The target is an HTH CENPB-type domain-containing protein from Pleosporaceae.

Target sequence: MGDREAAIQAAISDIDASVFLSQRAAAKAYNIPQSTISTRIRGRQSNQDSHVYQQRLTLEQEDFLVQWILEEDARAFPPSHARAREMANRILRMNGDHRPVGKHWMAAFLKRNPRVASVVGRKIEAA

Starting binder sequence: MTLALIRVLQRELAKETDPSVAQALREMIAALKRLKRTGDHAQAERDLKAIKKKFTGPKSQHLINFAMVMFAVMKMQ

Predicted structure:
Amino acid sequence: MGDREAAIQAAISDIDASVFLSQRAAAKAYNIPQSTISTRIRGRQSNQDSHVYQQRLTLEQEDFLVQWILEEDARAFPPSHARAREMANRILRMNGDHRPVGKHWMAAFLKRNPRVASVVGRKIEAA
Amino acid sequence: MTLALIRVLQRELAKETDPSVAQALREMIAALKRLKRTGDHAQAERDLKAIKKKFTGPKSQHLINFAMVMFAVMKMQ
Repeated sequence: MGDREAAIQAAISDIDASVFLSQRAAAKAYNIPQSTISTRIRGRQSNQDSHVYQQRLTLEQEDFLVQWILEEDARAFPPSHARAREMANRILRMNGDHRPVGKHWMAAFLKRNPRVASVVGRKIEAA
Repeated sequence: MTLALIRVLQRELAKETDPSVAQALREMIAALKRLKRTGDHAQAERDLKAIKKKFTGPKSQHLINFAMVMFAVMKMQ
């Protein structure tokens, strides 16, 4: 226990409340090394946001996308690559992730899910 | 899309060993099958909310939240 921990907590609280424009300003005001503040904030954000593996969709959401593709194929309307990406993007937006997926993500998705790799973009033979 | 959600929940049910989580999955599947038969989206929303109140364990909450998010995606069509 001690004055140092109390000062660190106060500095972080003031940063959260936008009392200071930068971590450096808060560090100076509280006489704390900036690295101590930045490490504490990175650790806090790491516990809140970070996982060892970065996943765009959860496993259940990816399974939904797979089942949707199979359902559309069973109805003779296999989705295009663009339409499959748009459905993924709708799910991402509902998760609060507004970064659209592109062809790189799509290629990886199809590699992870070989059951639908031959379905997406498949043309229905007319003759 | 309702069938796709049903199939995901059925796959989760097949793997589930916790009786409370399994019951939550069964009730969600039943609600979505009723939706598929009737087209009554308002009733399905009420059913999912009731299930969320009934099954409070963390895994049940996770799966119910997943179903409600996907239900919302389907409604935005």

All structures and outcomes here are computed predictions, and none has been tested experimentally.

If the binder is changed from A to Q at position 4 and L to F at position 5, it is predicted to bind far worse. In the starting design, both helix 1 residues lie against target F64, and A4 also meets target Q67 and forms a backbone hydrogen bond with E71. Larger side chains may crowd this patch, but the mutant cannot be placed reliably enough to tell.

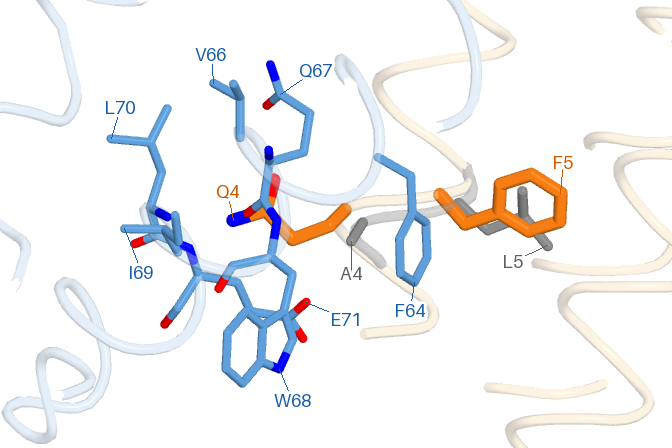
A to Q at position 4 and L to F at position 5, overlaid on the earlier pose near target F64, Q67 and E71, with old side chains gray, new ones orange and target residues blue. Dashes in these pictures mark polar contacts in a single prediction; the description keeps to bonds found in a majority of the models.

A to H at position 4 alone probably impairs binding severely, according to the model. No dependable binding arrangement emerges, suggesting that the space beside target F64 and Q67 fits a methyl group but not a ring. The starting design stays.

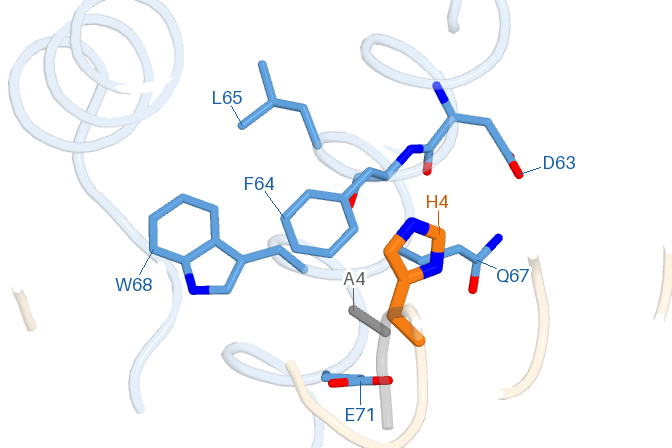
A to H at position 4, near target F64, Q67 and E71.

V to S at position 69, compared with the starting design, is predicted to enhance affinity. This helix 4 valine rests on target M94, whereas serine only grazes it. A small polar group may suit the spot, though reduced contact does not itself explain the gain. This mutant becomes the best design so far.

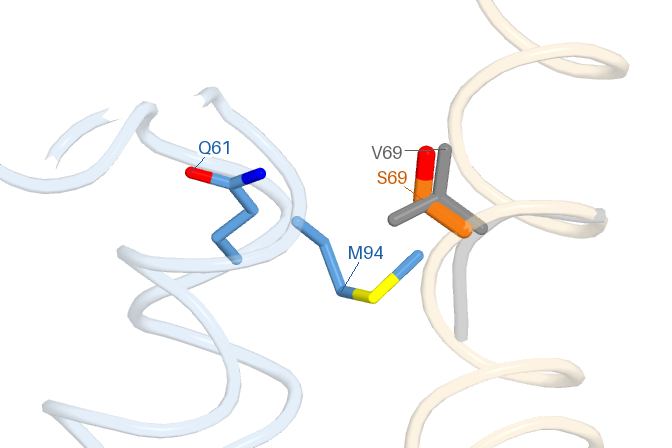
V to S at position 69, near target Q61 and M94.

With L to K at position 3 and M to Q at position 28, the binder is expected to bind about equally well. Lysine lies against target E71 as leucine does, with no evident benefit from the opposite charges. Position 28, in helix 2, has no lasting target contact either way. Neither replacement is kept.

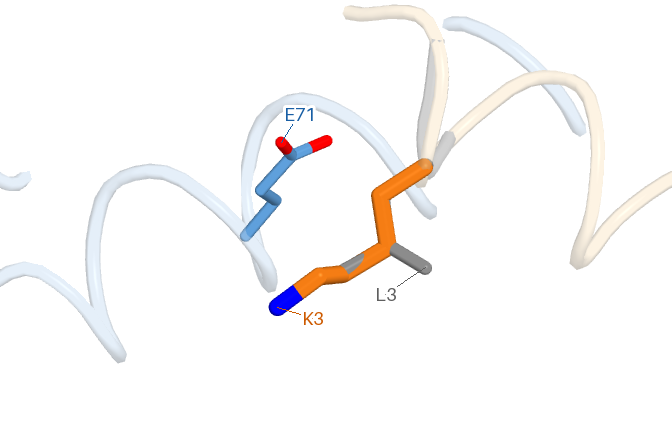
L to K at position 3, near target E71, with the old binder overlaid on the new pose.

A to V at position 4 with V to N at position 8 probably weakens binding greatly, as modelled. In the best design so far, A4 nestles against target F64, Q67 and W68, while V8 covers target D63, F64 and Q67. The mutant's placement is uncertain. Branched valine may be too bulky at one site, or asparagine too polar at the other.

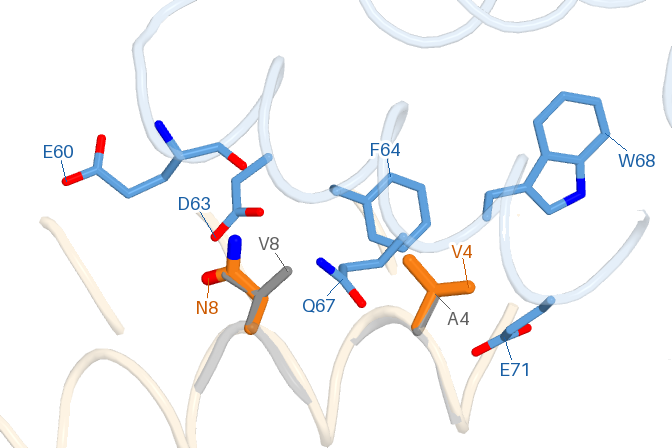
A to V at position 4 and V to N at position 8, overlaid on the earlier pose near target D63, F64, Q67 and W68.

L to K at position 3 with V to H at position 8 is predicted to reduce affinity sharply relative to the best design so far. No trustworthy complex results. Since the lysine beside target E71 is tolerated in an earlier pair, suspicion falls on histidine, which puts a polar ring where compact valine meets target F64.

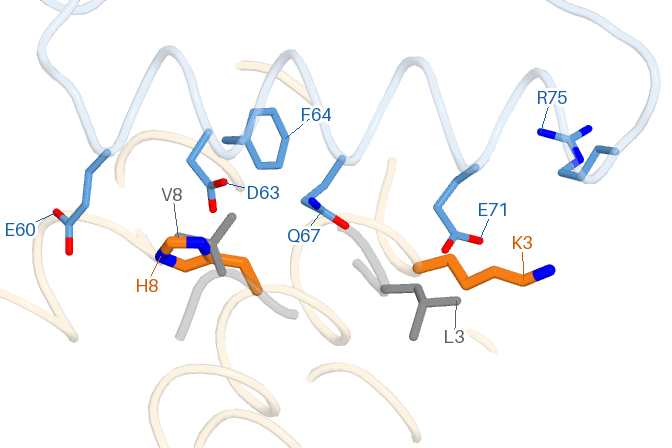
V to H at position 8 and L to K at position 3, near target D63, F64, Q67 and E71.

If L is changed to Y at position 5, the binder is expected to bind much less well. Leucine gives target F64 an aliphatic partner, while tyrosine leaves the binding geometry unresolved. Both mutants with an aromatic residue here fare badly, suggesting too little room for a ring.

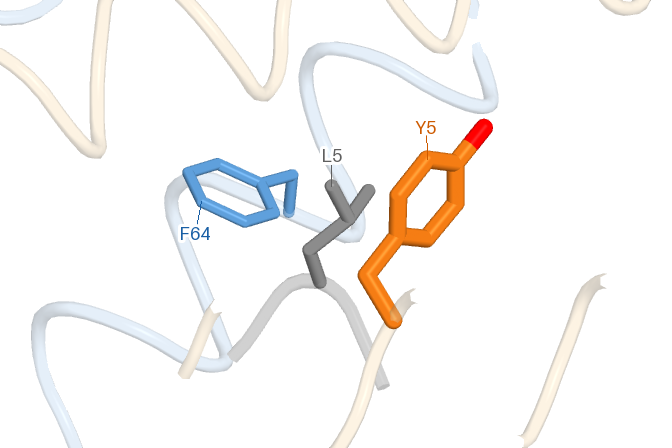
L to Y at position 5, beside target F64.

F to Y at position 66 with A to I at position 72 probably impairs binding heavily, by prediction. In helix 4, F66 lies across target E60, Q61 and F64, and A72 touches target M94. With no reliable mutant complex, this pair cannot separate the added hydroxyl from the added bulk.

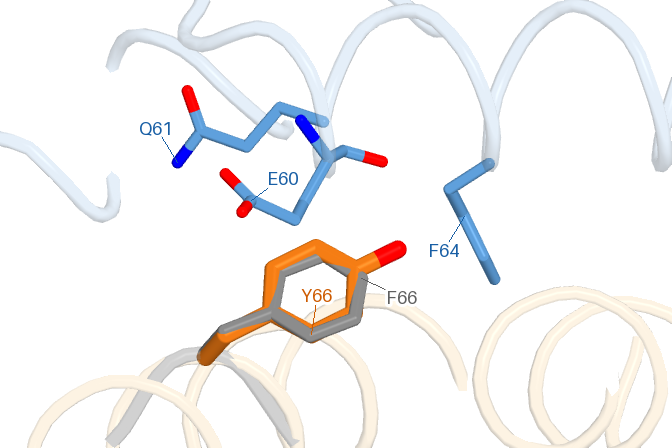
F to Y at position 66, overlaid on the earlier pose near target E60, Q61 and F64.

F to H at position 66 with Q to Y at position 77 is predicted to bring affinity far below that of the best design so far. The mutant has no clear docking position. The binder's terminal Q77 only brushes target M87 and R90, so losing the well-packed phenyl ring seems the likelier cause.

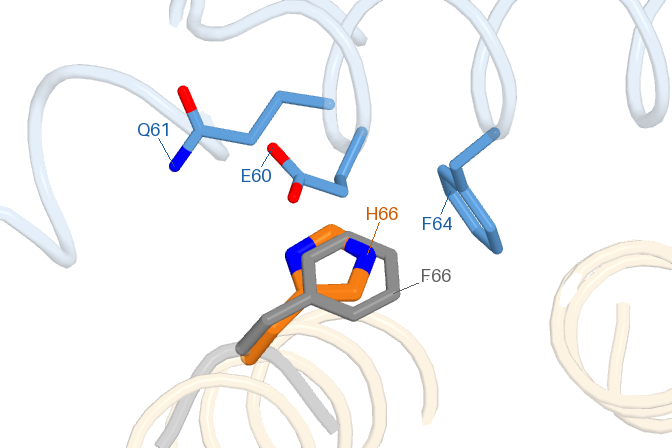
F to H at position 66, near target E60, Q61 and F64.

If F to N at position 66 is the only replacement, the binder is again computed to bind far worse, with no settled placement. Short, polar asparagine presumably cannot replace the broad nonpolar surface that phenylalanine offers target E60, Q61 and F64.

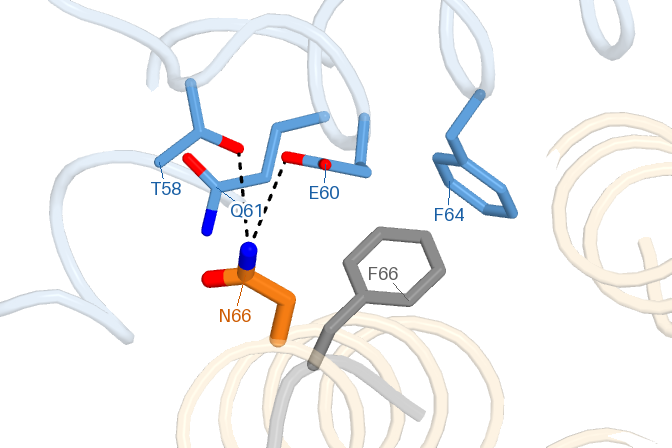
F to N at position 66, near target E60, Q61 and F64.

F to Y at position 66 with Q to D at position 77 probably damages binding badly, in the model. Aspartate could in principle pair with target R90, but the complex is too uncertain to show this. Tyrosine is now common to two poor mutants, hinting that even an extra hydroxyl is unwelcome. The best design so far still carries only the serine replacement.

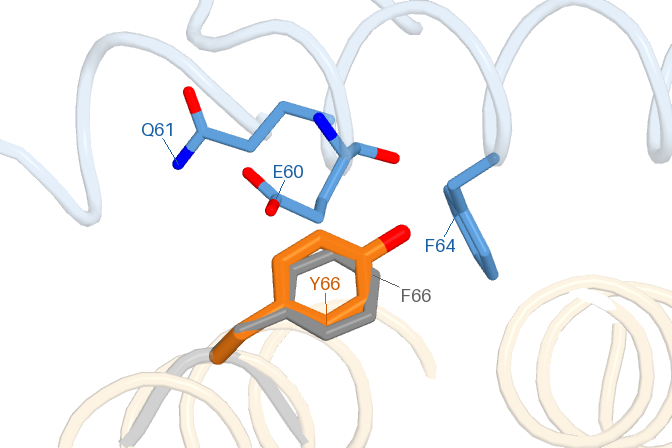
F to Y at position 66, superimposed on the earlier pose beside target E60, Q61 and F64.

E to Q at position 12 with V to L at position 73, compared with the best design so far, is predicted to enhance affinity. Binder E12 sits near the like charges of target E60 and D63, whereas neutral glutamine just skims E60, plausibly easing repulsion. Leucine keeps valine's contacts with target R90 and M94 but not I91, and binder A72 loosens against M94. Neither replacement can be credited alone, and both are carried forward.

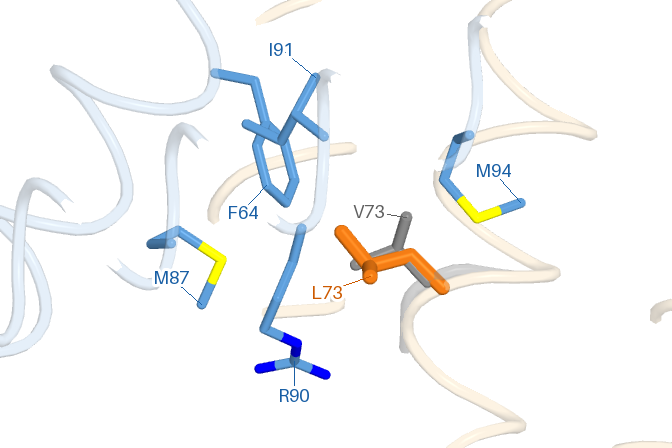
V to L at position 73, near target R90, I91 and M94, with the old binder overlaid on the new pose.

Given K to R at position 15 and K to V at position 59, the binder is expected to bind about as well as before. Neither lysine holds a steady target contact, nor does the arginine. Valine reaches the target's M1, and binder L73 gains a backbone hydrogen bond to target R90. Added contacts need not improve a design, and this pair is left behind.

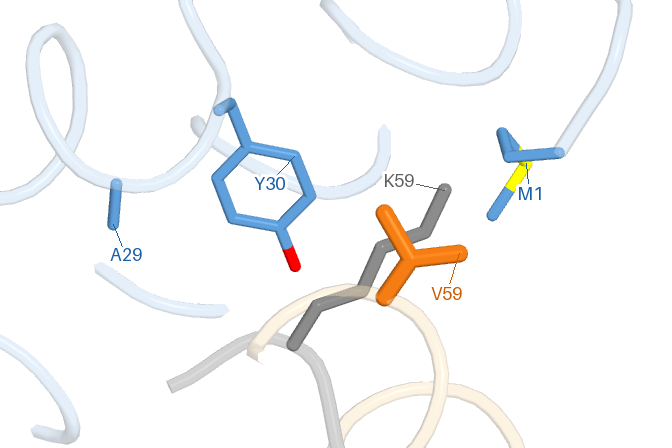
K to V at position 59, near target M1, A29 and Y30.

F to E at position 66 probably impairs binding drastically, the model indicates. No credible arrangement emerges. Glutamate removes the ring lying on target E60 and Q61 and would bring negative charge next to E60, so lost packing and repulsion may both contribute.

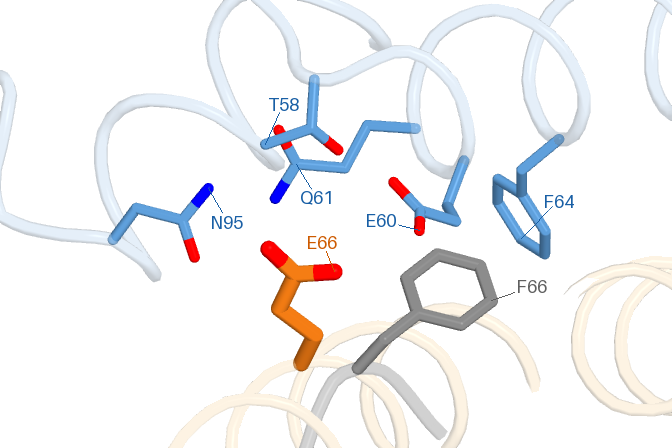
F to E at position 66, near target E60, Q61 and F64.

A to I at position 72 is predicted to roughly preserve the affinity of the best design so far. Isoleucine settles against target M94, which alanine now hardly reaches, but it is not adopted. Its tolerance here, although in a slightly different background, further implicates tyrosine at position 66 in their earlier pairing.

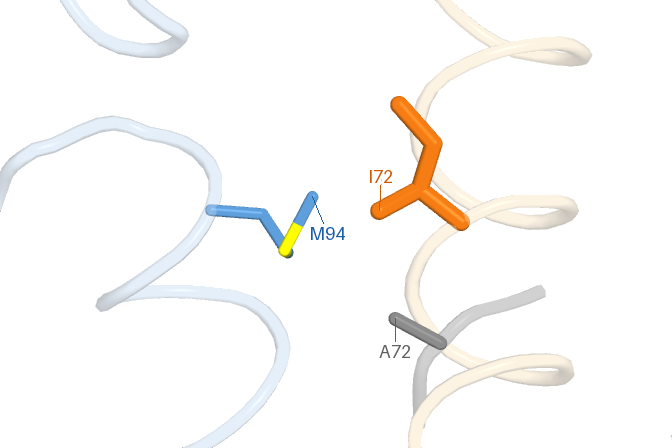
A to I at position 72, beside target M94.

If G to S at position 57 and M to R at position 70 are combined, the binder is expected to bind far worse. Loop residue G57 has no persistent target contact, while M70 sits against target F64 and I91. Burying a charge there is a plausible cause, but the mutant's placement is unreliable, and losing the flexible glycine could also matter.

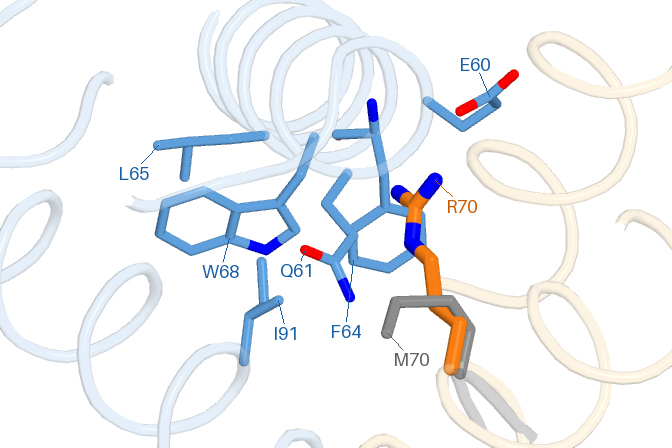
M to R at position 70, overlaid on the earlier pose near target F64 and I91.

H to I at position 62 probably weakens binding severely, as computed. This helix 4 histidine forms a hydrogen bond with target E60, which an isoleucine side chain cannot do. The mutant lacks a convincing bound position, suggesting that the polar link helps anchor the helix. Histidine stays.

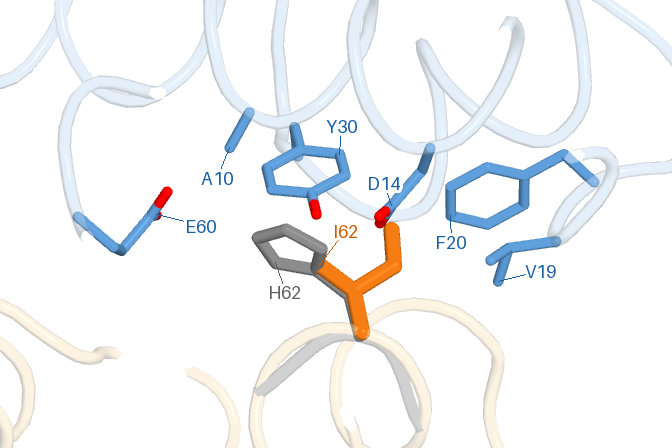
H to I at position 62, overlaid on the earlier pose near target F20, Y30 and E60.

M to I at position 70 with F to H at position 71, compared with the best design so far, is predicted to enhance affinity. Isoleucine keeps a hydrophobic contact with target F64 but gives up I91, and binder A72 regains its packing against target M94. Position 71 has no stable target contact before or after. The contacts do not clearly explain the gain or assign it to either replacement, and both are kept.

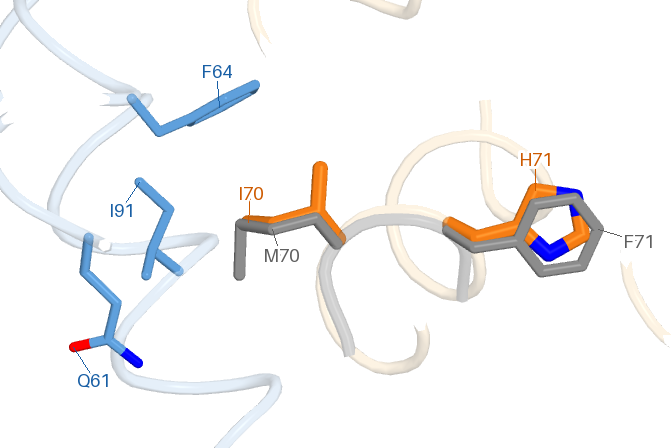
M to I at position 70 and F to H at position 71, with target Q61, F64 and I91.

The best design overall carries Q12, S69, I70, H71 and L73, and is predicted to bind far better than the start.

Final binder sequence: MTLALIRVLQRQLAKETDPSVAQALREMIAALKRLKRTGDHAQAERDLKAIKKKFTGPKSQHLINFAMSIHALMKMQ

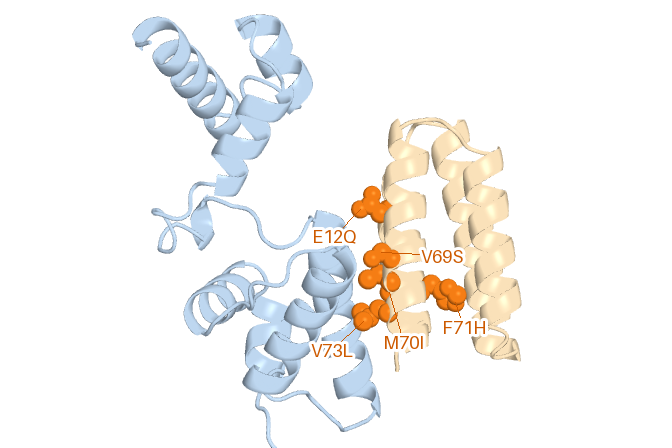
The whole final complex, with the target pale blue, the binder pale orange and side chains that differ from the start as orange spheres.

The predictions favor a binder that surrounds target F64 with closely fitting nonpolar side chains: M1 at the terminus, A4, L5 and V8 from helix 1, and F66 and I70 from helix 4. Position 4 appears to need a very small residue, positions 5 and 8 aliphatic ones, and position 66 phenylalanine. Binder A72, L73 and M76 cover a second patch around target M94, where position 72 also accepts isoleucine.

Polar partners complete the modelled interface. Binder H62 hydrogen bonds to target E60, binder R11 forms a salt bridge with target D63, and in the final design binder S69 hydrogen bonds to target N95. The predictions favor keeping these and avoiding bulk at position 4, aromatic rings at 5, isoleucine at 62 and polar or charged groups at 66. On the weaker evidence of paired replacements, they also discourage polar residues at 8, arginine at 70 and negative charge at 12, beside the target's acidic E60 and D63.